# Designing a minibinder for an archaeal 8-oxo-dGTP diphosphatase

The target is 8-oxo-dGTP diphosphatase from Candidatus Woesearchaeota archaeon, possibly a single domain of it.

Target sequence: MPHRNVSIVIFYTGDGKLLLQDRKGIAKFGEDYDFFGGGIEEGEGPRQAILRELKEELDYVPHDLKFFKRFEFKIDANDSRTEYVFMSKSPKMGSIKVLEGKAAKLFTVQEALKLKLFPHDEDIIREFARAKGFLLQ

Starting binder: MEFEFEFEYYGDPPEALERMLDEVLEAAEPKKNSGGDNDPFPFTPDELESMILMFLEIVEEYLEEAGSEEERRILKGYKREFLAILKEVREAQ

Modelled complex:
């Protein structure tokens, strides 16, 4: 059974919004939106992986990257993963180039929870919003 | 409540190591930030090096206890991250 280690980042604003990547047209599980991130490669740790992915996806290096939490998920009978979740203040939209996917968009937590998300992103968003004191309704 | 679970070194090694990395990287930041929000007692280079070396010993303990190739691969990644920071600290003197 293949197991994947991935790193993702939650970009958030001071007023409780999350920056998510539009996945329409490139989705793997029918998702419309997902966090930025990707697989951890041989020879790198989870933090190095997310920094590499952000350079590739956004041409961006966050200055305040911090670890949030590690999650273990089972996507289906043959796909499981460990997700290392980092957090950073959202970059301003004019300061990034979205090199993968259609675009990045800001959503409130409530809006994000109504989206067609990558599997288990809802669980991550709920835990993050709780930890930050963002409204979940 | 959240803090209790975030600081367990032996219950979830990758989470503990990520929090150690946060600590090291924050301690290694230049002190040009707004002074009111920062720790008034910055780490000296020797103190920062000692912290990184202590964390490397913890990584070695986790490696001795690892039960799978996947666990060992991830832990070796953390070792490389700490070693890279240590090298930068030593070279910035």
């Amino acid at each position: 059974m293949p197991h994947r280690n991935v790193s993702i980042v939650i970009f958030y604003t001071g007023d409780g919004k999350l920056l998510l990547q539009d996945r329409k047209g490139i989705a793997k599980f029918g998702e419309d939106y997902d966090f930025f991130g990707g697989g951890i490669e041989e020879g790198e740790g989870p933090r190095q992986a997310i920094l590499r992915e952000l350079k590739e996806e956004l041409d961006y290096v966050p200055h305040d990257l911090k670890f949030f939490k590690r999650f273990e998920f089972k996507i289906d009978a043959n796909d499981s993963r460990t997700e290392y979740v980092f957090m950073s203040k959202s970059p301003k939209m004019g300061s990034i180039k979205v090199l993968e996917g259609k675009a990045a968009k800001l959503f409130t937590v409530q809006e994000a929870l109504k989206l067609k998300l990558f599997p288990h992103d809802e669980d991550i968003i709920r835990e993050f919003a709780r930890a930050k004191g963002f409204l979940l309704q | 409540m959240e803090f209790e679970f975030e600081f367990e070194y032996y219950g979830d090694p990758p989470e503990a190591l990520e929090r150690m990395l946060d600590e090291v990287l924050e301690a290694a930041e230049p002190k040009k930030n707004s002074g009111g929000d920062n720790d008034p007692f910055p780490f000296t280079p020797d103190e920062l090096e000692s912290m990184i070396l202590m964390f490397l010993e913890i990584v070695e303990e986790y490696l001795e206890e690892a039960g799978s190739e996947e666990e060992r691969r991830i832990l070796k990644g953390y070792k490389r991250e700490f070693l890279a920071i240590l090298k930068e600290v030593r070279e910035a003197q």

All structures and binding outcomes here are computed predictions rather than laboratory measurements.

## 1. E18→S

Problem: What happens when the binder's E18, in helix 1, shrinks to serine?

Solution: Predicted affinity increases sharply. E18 forms a salt bridge with the target's R47 and rests against its F67 and F86, while serine keeps only F67. The binder's D22 also loses its salt bridge to R47. In exchange, the binder's E81 settles against R47 and hydrogen-bonds to the target backbone at R47 and Q48. Those bonds may be worth more than the lost charge pairs. This mutant becomes the parent, the best design so far and the base for further mutations.

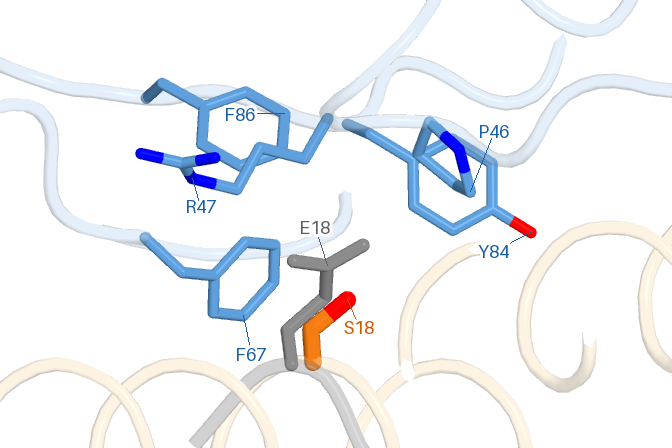
E18→S near the target's R47, F67 and F86, with the old side chain gray, the new one orange and target residues blue. These views use one predicted model apiece and draw its polar contacts as dashes; the text counts only contacts that most of the models share.

## 2. E29→A

Problem: Can alanine replace the binder's loop residue E29?

Solution: The result is a large predicted loss. E29 only grazes the target's H63, and alanine has no stable partner. The binder shifts, and in helix 3, R80 leaves the target's G43 while E81 loses its bond to the target's G45 backbone. So faint an original contact hardly explains this movement.

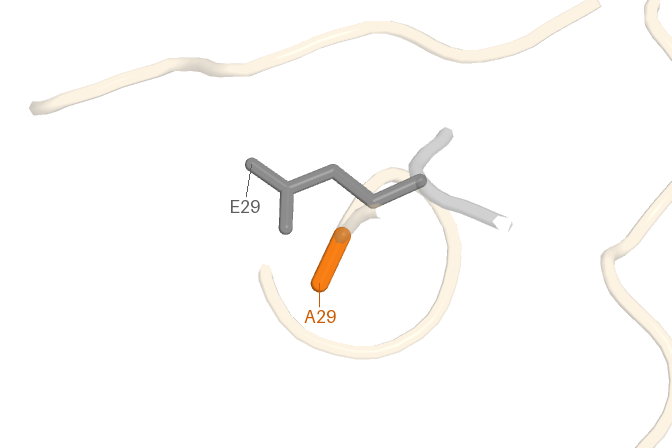
E29→A, with the parent overlaid on the new pose and no target residue close enough to draw.

## 3. Y78→D and E81→F

Problem: What if helix 3 takes an aspartate at 78 and a phenylalanine at 81?

Solution: Predicted affinity decreases steeply, and the binder cannot be reliably placed. In the parent, Y78 lies against the target's P46, and E81 hydrogen-bonds to the target backbone at G45, R47 and Q48. Aspartate lacks a ring to cover proline, and phenylalanine's side chain cannot accept those bonds. Either mutation could be responsible.

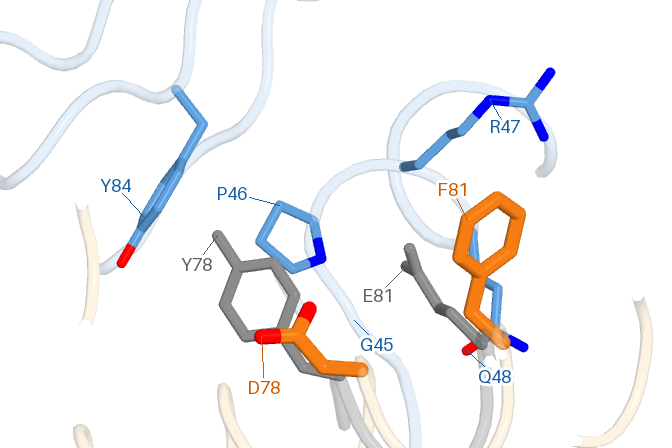
Y78→D and E81→F overlaid on the parent's pose, near the target's G45, P46, R47 and Q48.

## 4. R73→Q

Problem: How does neutral glutamine compare with arginine at position 73 of helix 3?

Solution: It brings a predicted loss. R73 lies against the target's E42, which glutamine only brushes. The binder's I74 picks up the target's P46, but E81 loses contact with the target's G45 and its bond to the R47 backbone. A long, positive side chain probably suits the acidic E42 better and may help hold the helix in position.

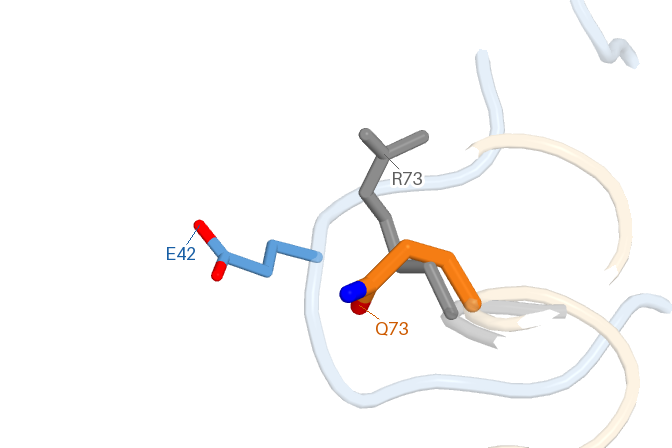
R73→Q beside the target's E42.

## 5. E81→K

Problem: What does reversing the charge at the binder's position 81 do?

Solution: Predicted affinity falls heavily, leaving no dependable pose. E81 bonds to the target backbone at G45, R47 and Q48, where a helix begins. Helix starts expose backbone NH groups that welcome a carboxylate. Lysine cannot accept hydrogen bonds from them and would bring positive charge near R47, both plausible reasons for the loss.

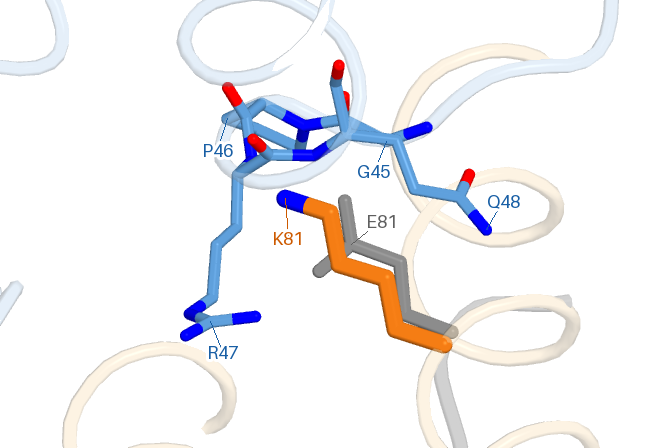
E81→K overlaid on the parent's pose, near the target's G45, P46, R47 and Q48.

## 6. D22→N and E70→L

Problem: How does the binder fare with two acids neutralized, in helices 1 and 3?

Solution: This mutant shows a large predicted loss, and its placement is uncertain. D22 touches the target's K66 and F67 and hydrogen-bonds to the F67 backbone, while E70 bonds to the target's N5. Asparagine keeps the shape of D22 without its charge, and leucine has no polar group to offer N5. Their separate costs are unknown.

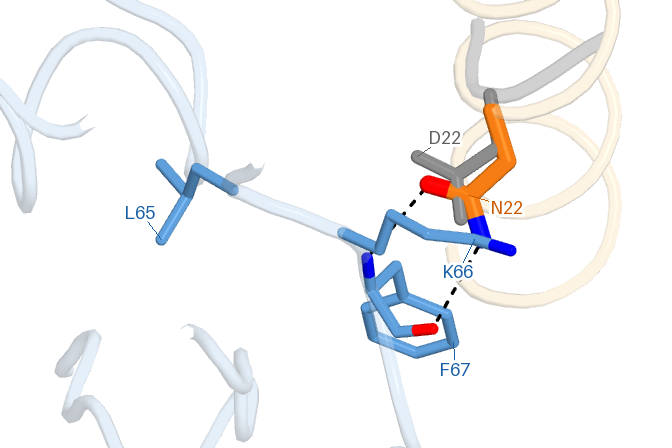
D22→N near the target's L65, K66 and F67.

## 7. R19→Q

Problem: Can glutamine stand in for R19 in helix 1?

Solution: Predicted affinity decreases greatly. R19 lies against the target's F67 and hydrogen-bonds to the backbone of its F68. The mutant adopts a different pose, in which Q19 has no lasting target contact. Arginine's length probably lets it cover the ring and reach the backbone at once.

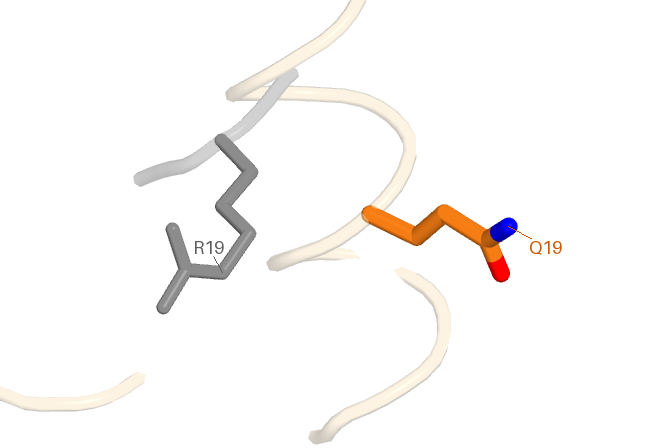
R19→Q, with the parent overlaid on the new pose and no target residue close enough to draw.

## 8. L25→F

Problem: What follows from putting an aromatic ring at position 25 of helix 1?

Solution: A large predicted loss follows, with no trustworthy pose. L25 rests against the target's R47, whose side chain has a hydrocarbon stretch suited to leucine. Aromatic rings can pair well with arginine, but this one may be too bulky or rigid for the space.

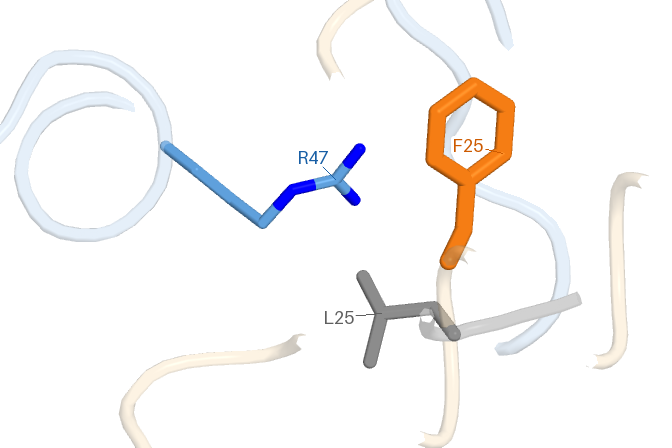
L25→F beside the target's R47.

## 9. E70→S

Problem: Is a small polar residue enough at position 70 of helix 3?

Solution: Predicted affinity drops sharply, and the binder finds no convincing placement. E70 hydrogen-bonds to the target's N5, a strand residue. Serine can also form hydrogen bonds, but it is shorter and uncharged, so it may hold this contact less securely.

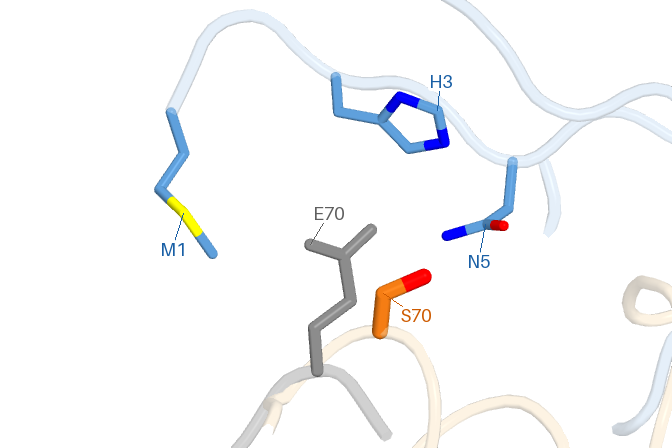
E70→S overlaid on the parent's pose, near the target's M1, H3 and N5.

## 10. E15→S

Problem: What happens when E15, in helix 1, becomes serine?

Solution: The predicted loss is large, and the pose becomes unreliable. E15 lies against the target's F67, which serine would cover less well. Glutamate's charge may also suit the target's nearby K69 and R70, although it forms no salt bridge with them in the model.

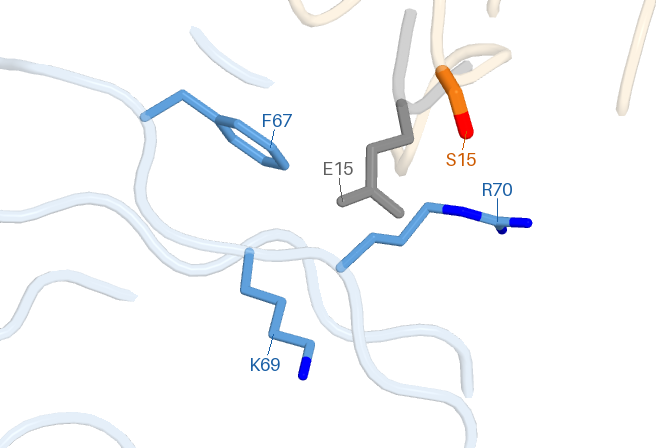
E15→S overlaid on the parent's pose, near the target's F67, K69 and R70.

## 11. E15→K and L25→D

Problem: How does helix 1 respond to a lysine at 15 and an aspartate at 25?

Solution: Predicted affinity decreases severely, with no well-defined pose. Lysine keeps a long side chain where E15 meets the target's F67, but puts positive charge near the target's K69 and R70. Aspartate could in principle pair with the target's R47, yet gives up the nonpolar contact of L25. The blame cannot be divided between them.

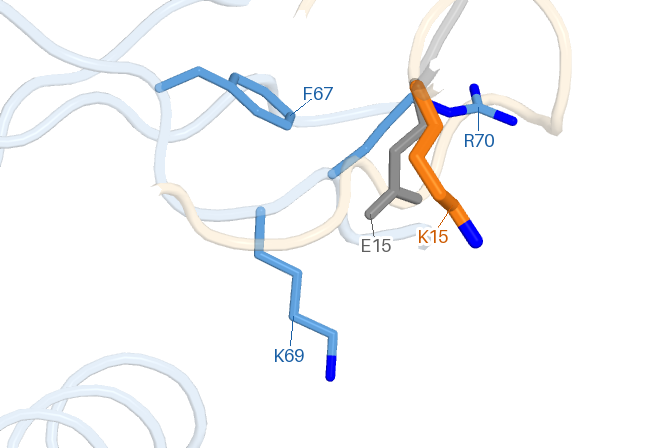
E15→K overlaid on the parent's pose, near the target's F67, K69 and R70.

## 12. R80→A

Problem: What does trimming R80 in helix 3 to alanine do?

Solution: It causes a large predicted loss and leaves the pose unresolved. R80 touches the target's loop at G43 and hydrogen-bonds to its backbone. Glycine offers only backbone to bind, and alanine's methyl group cannot hydrogen-bond, so a polar side chain is likely useful here.

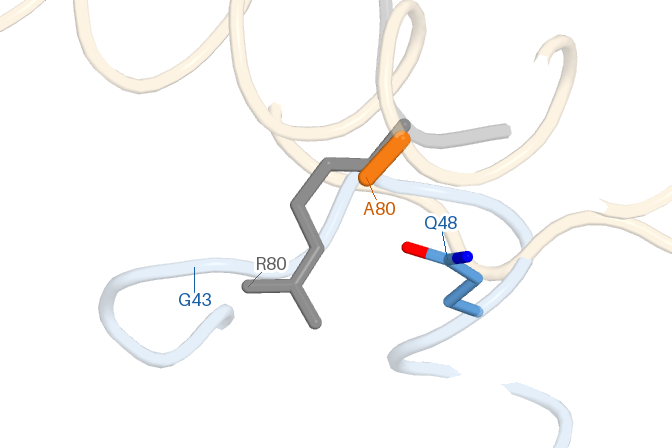
R80→A overlaid on the parent's pose, near the target's G43 and Q48.

## 13. I74→L

Problem: Are isoleucine and leucine interchangeable at position 74 of helix 3?

Solution: The swap gives a large predicted loss. I74 sits against the target's N5, whereas leucine meets the target's P46 instead. The two side chains match in size but branch at different carbons, which suggests that this spot is sensitive to shape.

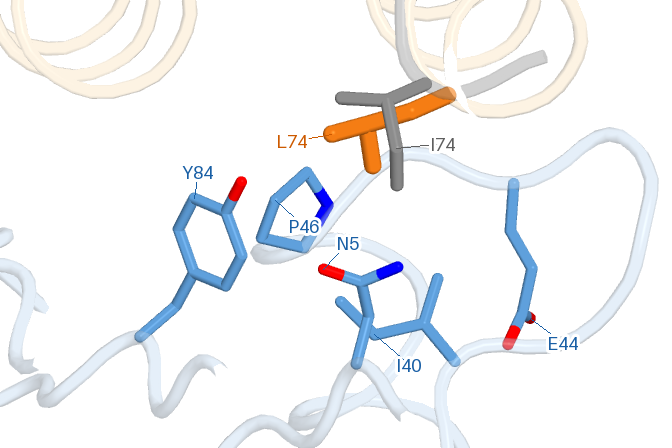
I74→L among the target's N5, I40, E44, P46 and Y84.

## 14. Y10→N

Problem: What is the effect of asparagine in place of the binder's loop residue Y10?

Solution: Predicted affinity increases. Neither residue makes a steady contact with the target, so the contacts do not explain the gain. Asparagine often suits turns and might help the loop leading into helix 1, but that is conjecture. This mutant becomes the parent, carrying E18→S and Y10→N.

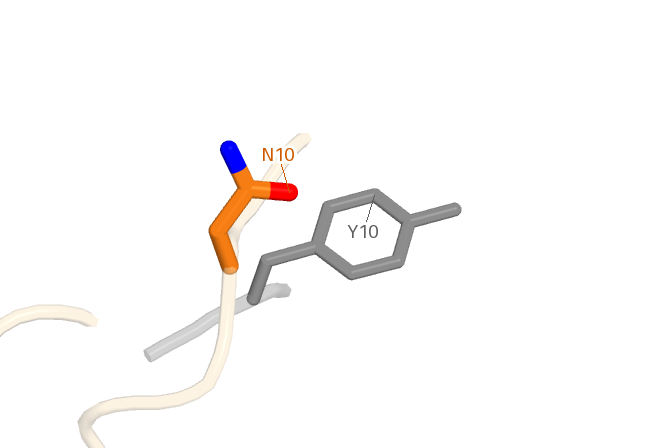
Y10→N, with no target residue close enough to draw.

## 15. R80→M and E81→Q

Problem: Can uncharged side chains of similar length serve at 80 and 81 in helix 3?

Solution: Predicted affinity plunges, and no reliable pose emerges. In this parent, R80 touches the target's G43, and E81 still bonds to the target backbone at G45, R47 and Q48. Methionine is a poor hydrogen-bonding partner, and glutamine lacks the charge that suits a helix start. Either or both may matter.

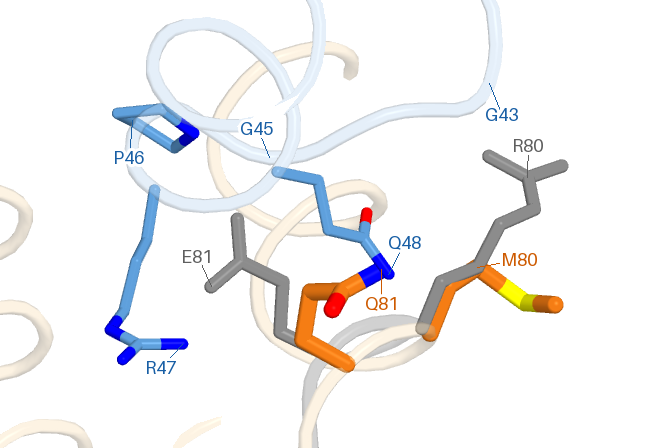
R80→M and E81→Q overlaid on the parent's pose, near the target's G43, G45, R47 and Q48.

## 16. E70→S with N10 present

Problem: How does serine at the binder's position 70 fare in the current parent?

Solution: It gives a predicted loss, milder than in mutant 9. This time serine keeps the hydrogen bond to the target's N5, and the binder's I74 gains contact with the target's Y84. The bond alone is apparently not enough. Glutamate's reach or charge may count, since it is favored in both parents.

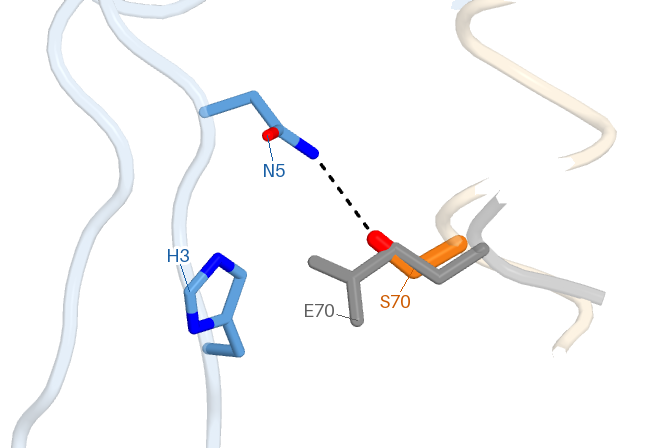
E70→S near the target's H3 and N5.

## 17. P40→E and R80→N

Problem: What comes of pairing glutamate at the binder's loop position 40 with asparagine at 80 in helix 3?

Solution: The pair yields a predicted gain. Position 40 has no steady target contact before or after. R80 merely touches the target's G43 in this parent, whereas N80 hydrogen-bonds to its backbone. The binder's G77 also gains a backbone-to-backbone bond with the target's G45, while E81 loses its own bond there. The short amide may let the helix sit closer, though neither mutation can be credited alone. Both are kept.

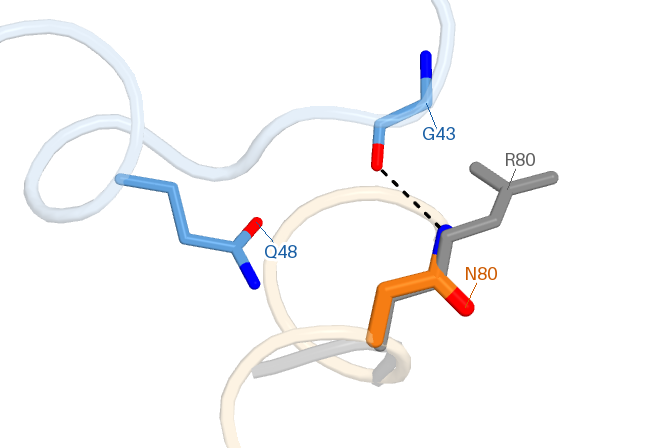
R80→N near the target's G43 and Q48.

## What this target wants from a binder

Mutant 17 is the best design overall. It carries Y10→N, E18→S, P40→E and R80→N, with a large predicted gain over the start and a confidently modelled interface.

Final binder: MEFEFEFEYNGDPPEALSRMLDEVLEAAEPKKNSGGDNDEFPFTPDELESMILMFLEIVEEYLEEAGSEEERRILKGYKNEFLAILKEVREAQ

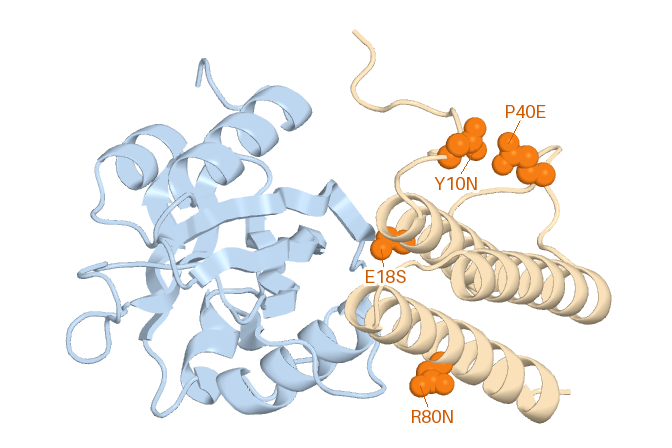
The final complex, with the target pale blue, the binder pale orange and side chains that differ from the start as orange spheres.

On helix 1, the predictions favor surrounding the target's F67 with a long acid at 15, a small serine at 18, arginine at 19 and aspartate at 22. The last three of the long-reaching or charged choices, E15, R19 and D22, also bond to the target's strand backbone in the final design. The binder's L25 covers the target's R47. Its D12 and E26 pair with the target's R70 and K66, and its P14 rests on the target's R70 and Y84, though these three were never varied.

On helix 3, the predictions favor glutamate at 70 for the target's N5, arginine at 73 for a salt bridge with its E42, and isoleucine at 74 against its N5, I40, P46 and Y84. The binder's G77 bonds to the target's G45, and its Y78 covers P46. Position 80 appears to need a hydrogen-bond donor for the target's G43, and 81 a carboxylate for the backbone at R47 and Q48.

The predictions disfavor removing the acids at 15, 70 and 81, shortening the arginines at 19 and 73, placing a nonpolar residue at 80, reshaping L25 or I74, and trimming E29 to alanine. Several of the favored contacts reach the target's backbone, and keeping a salt bridge such as the one from E18 need not give the better predicted affinity.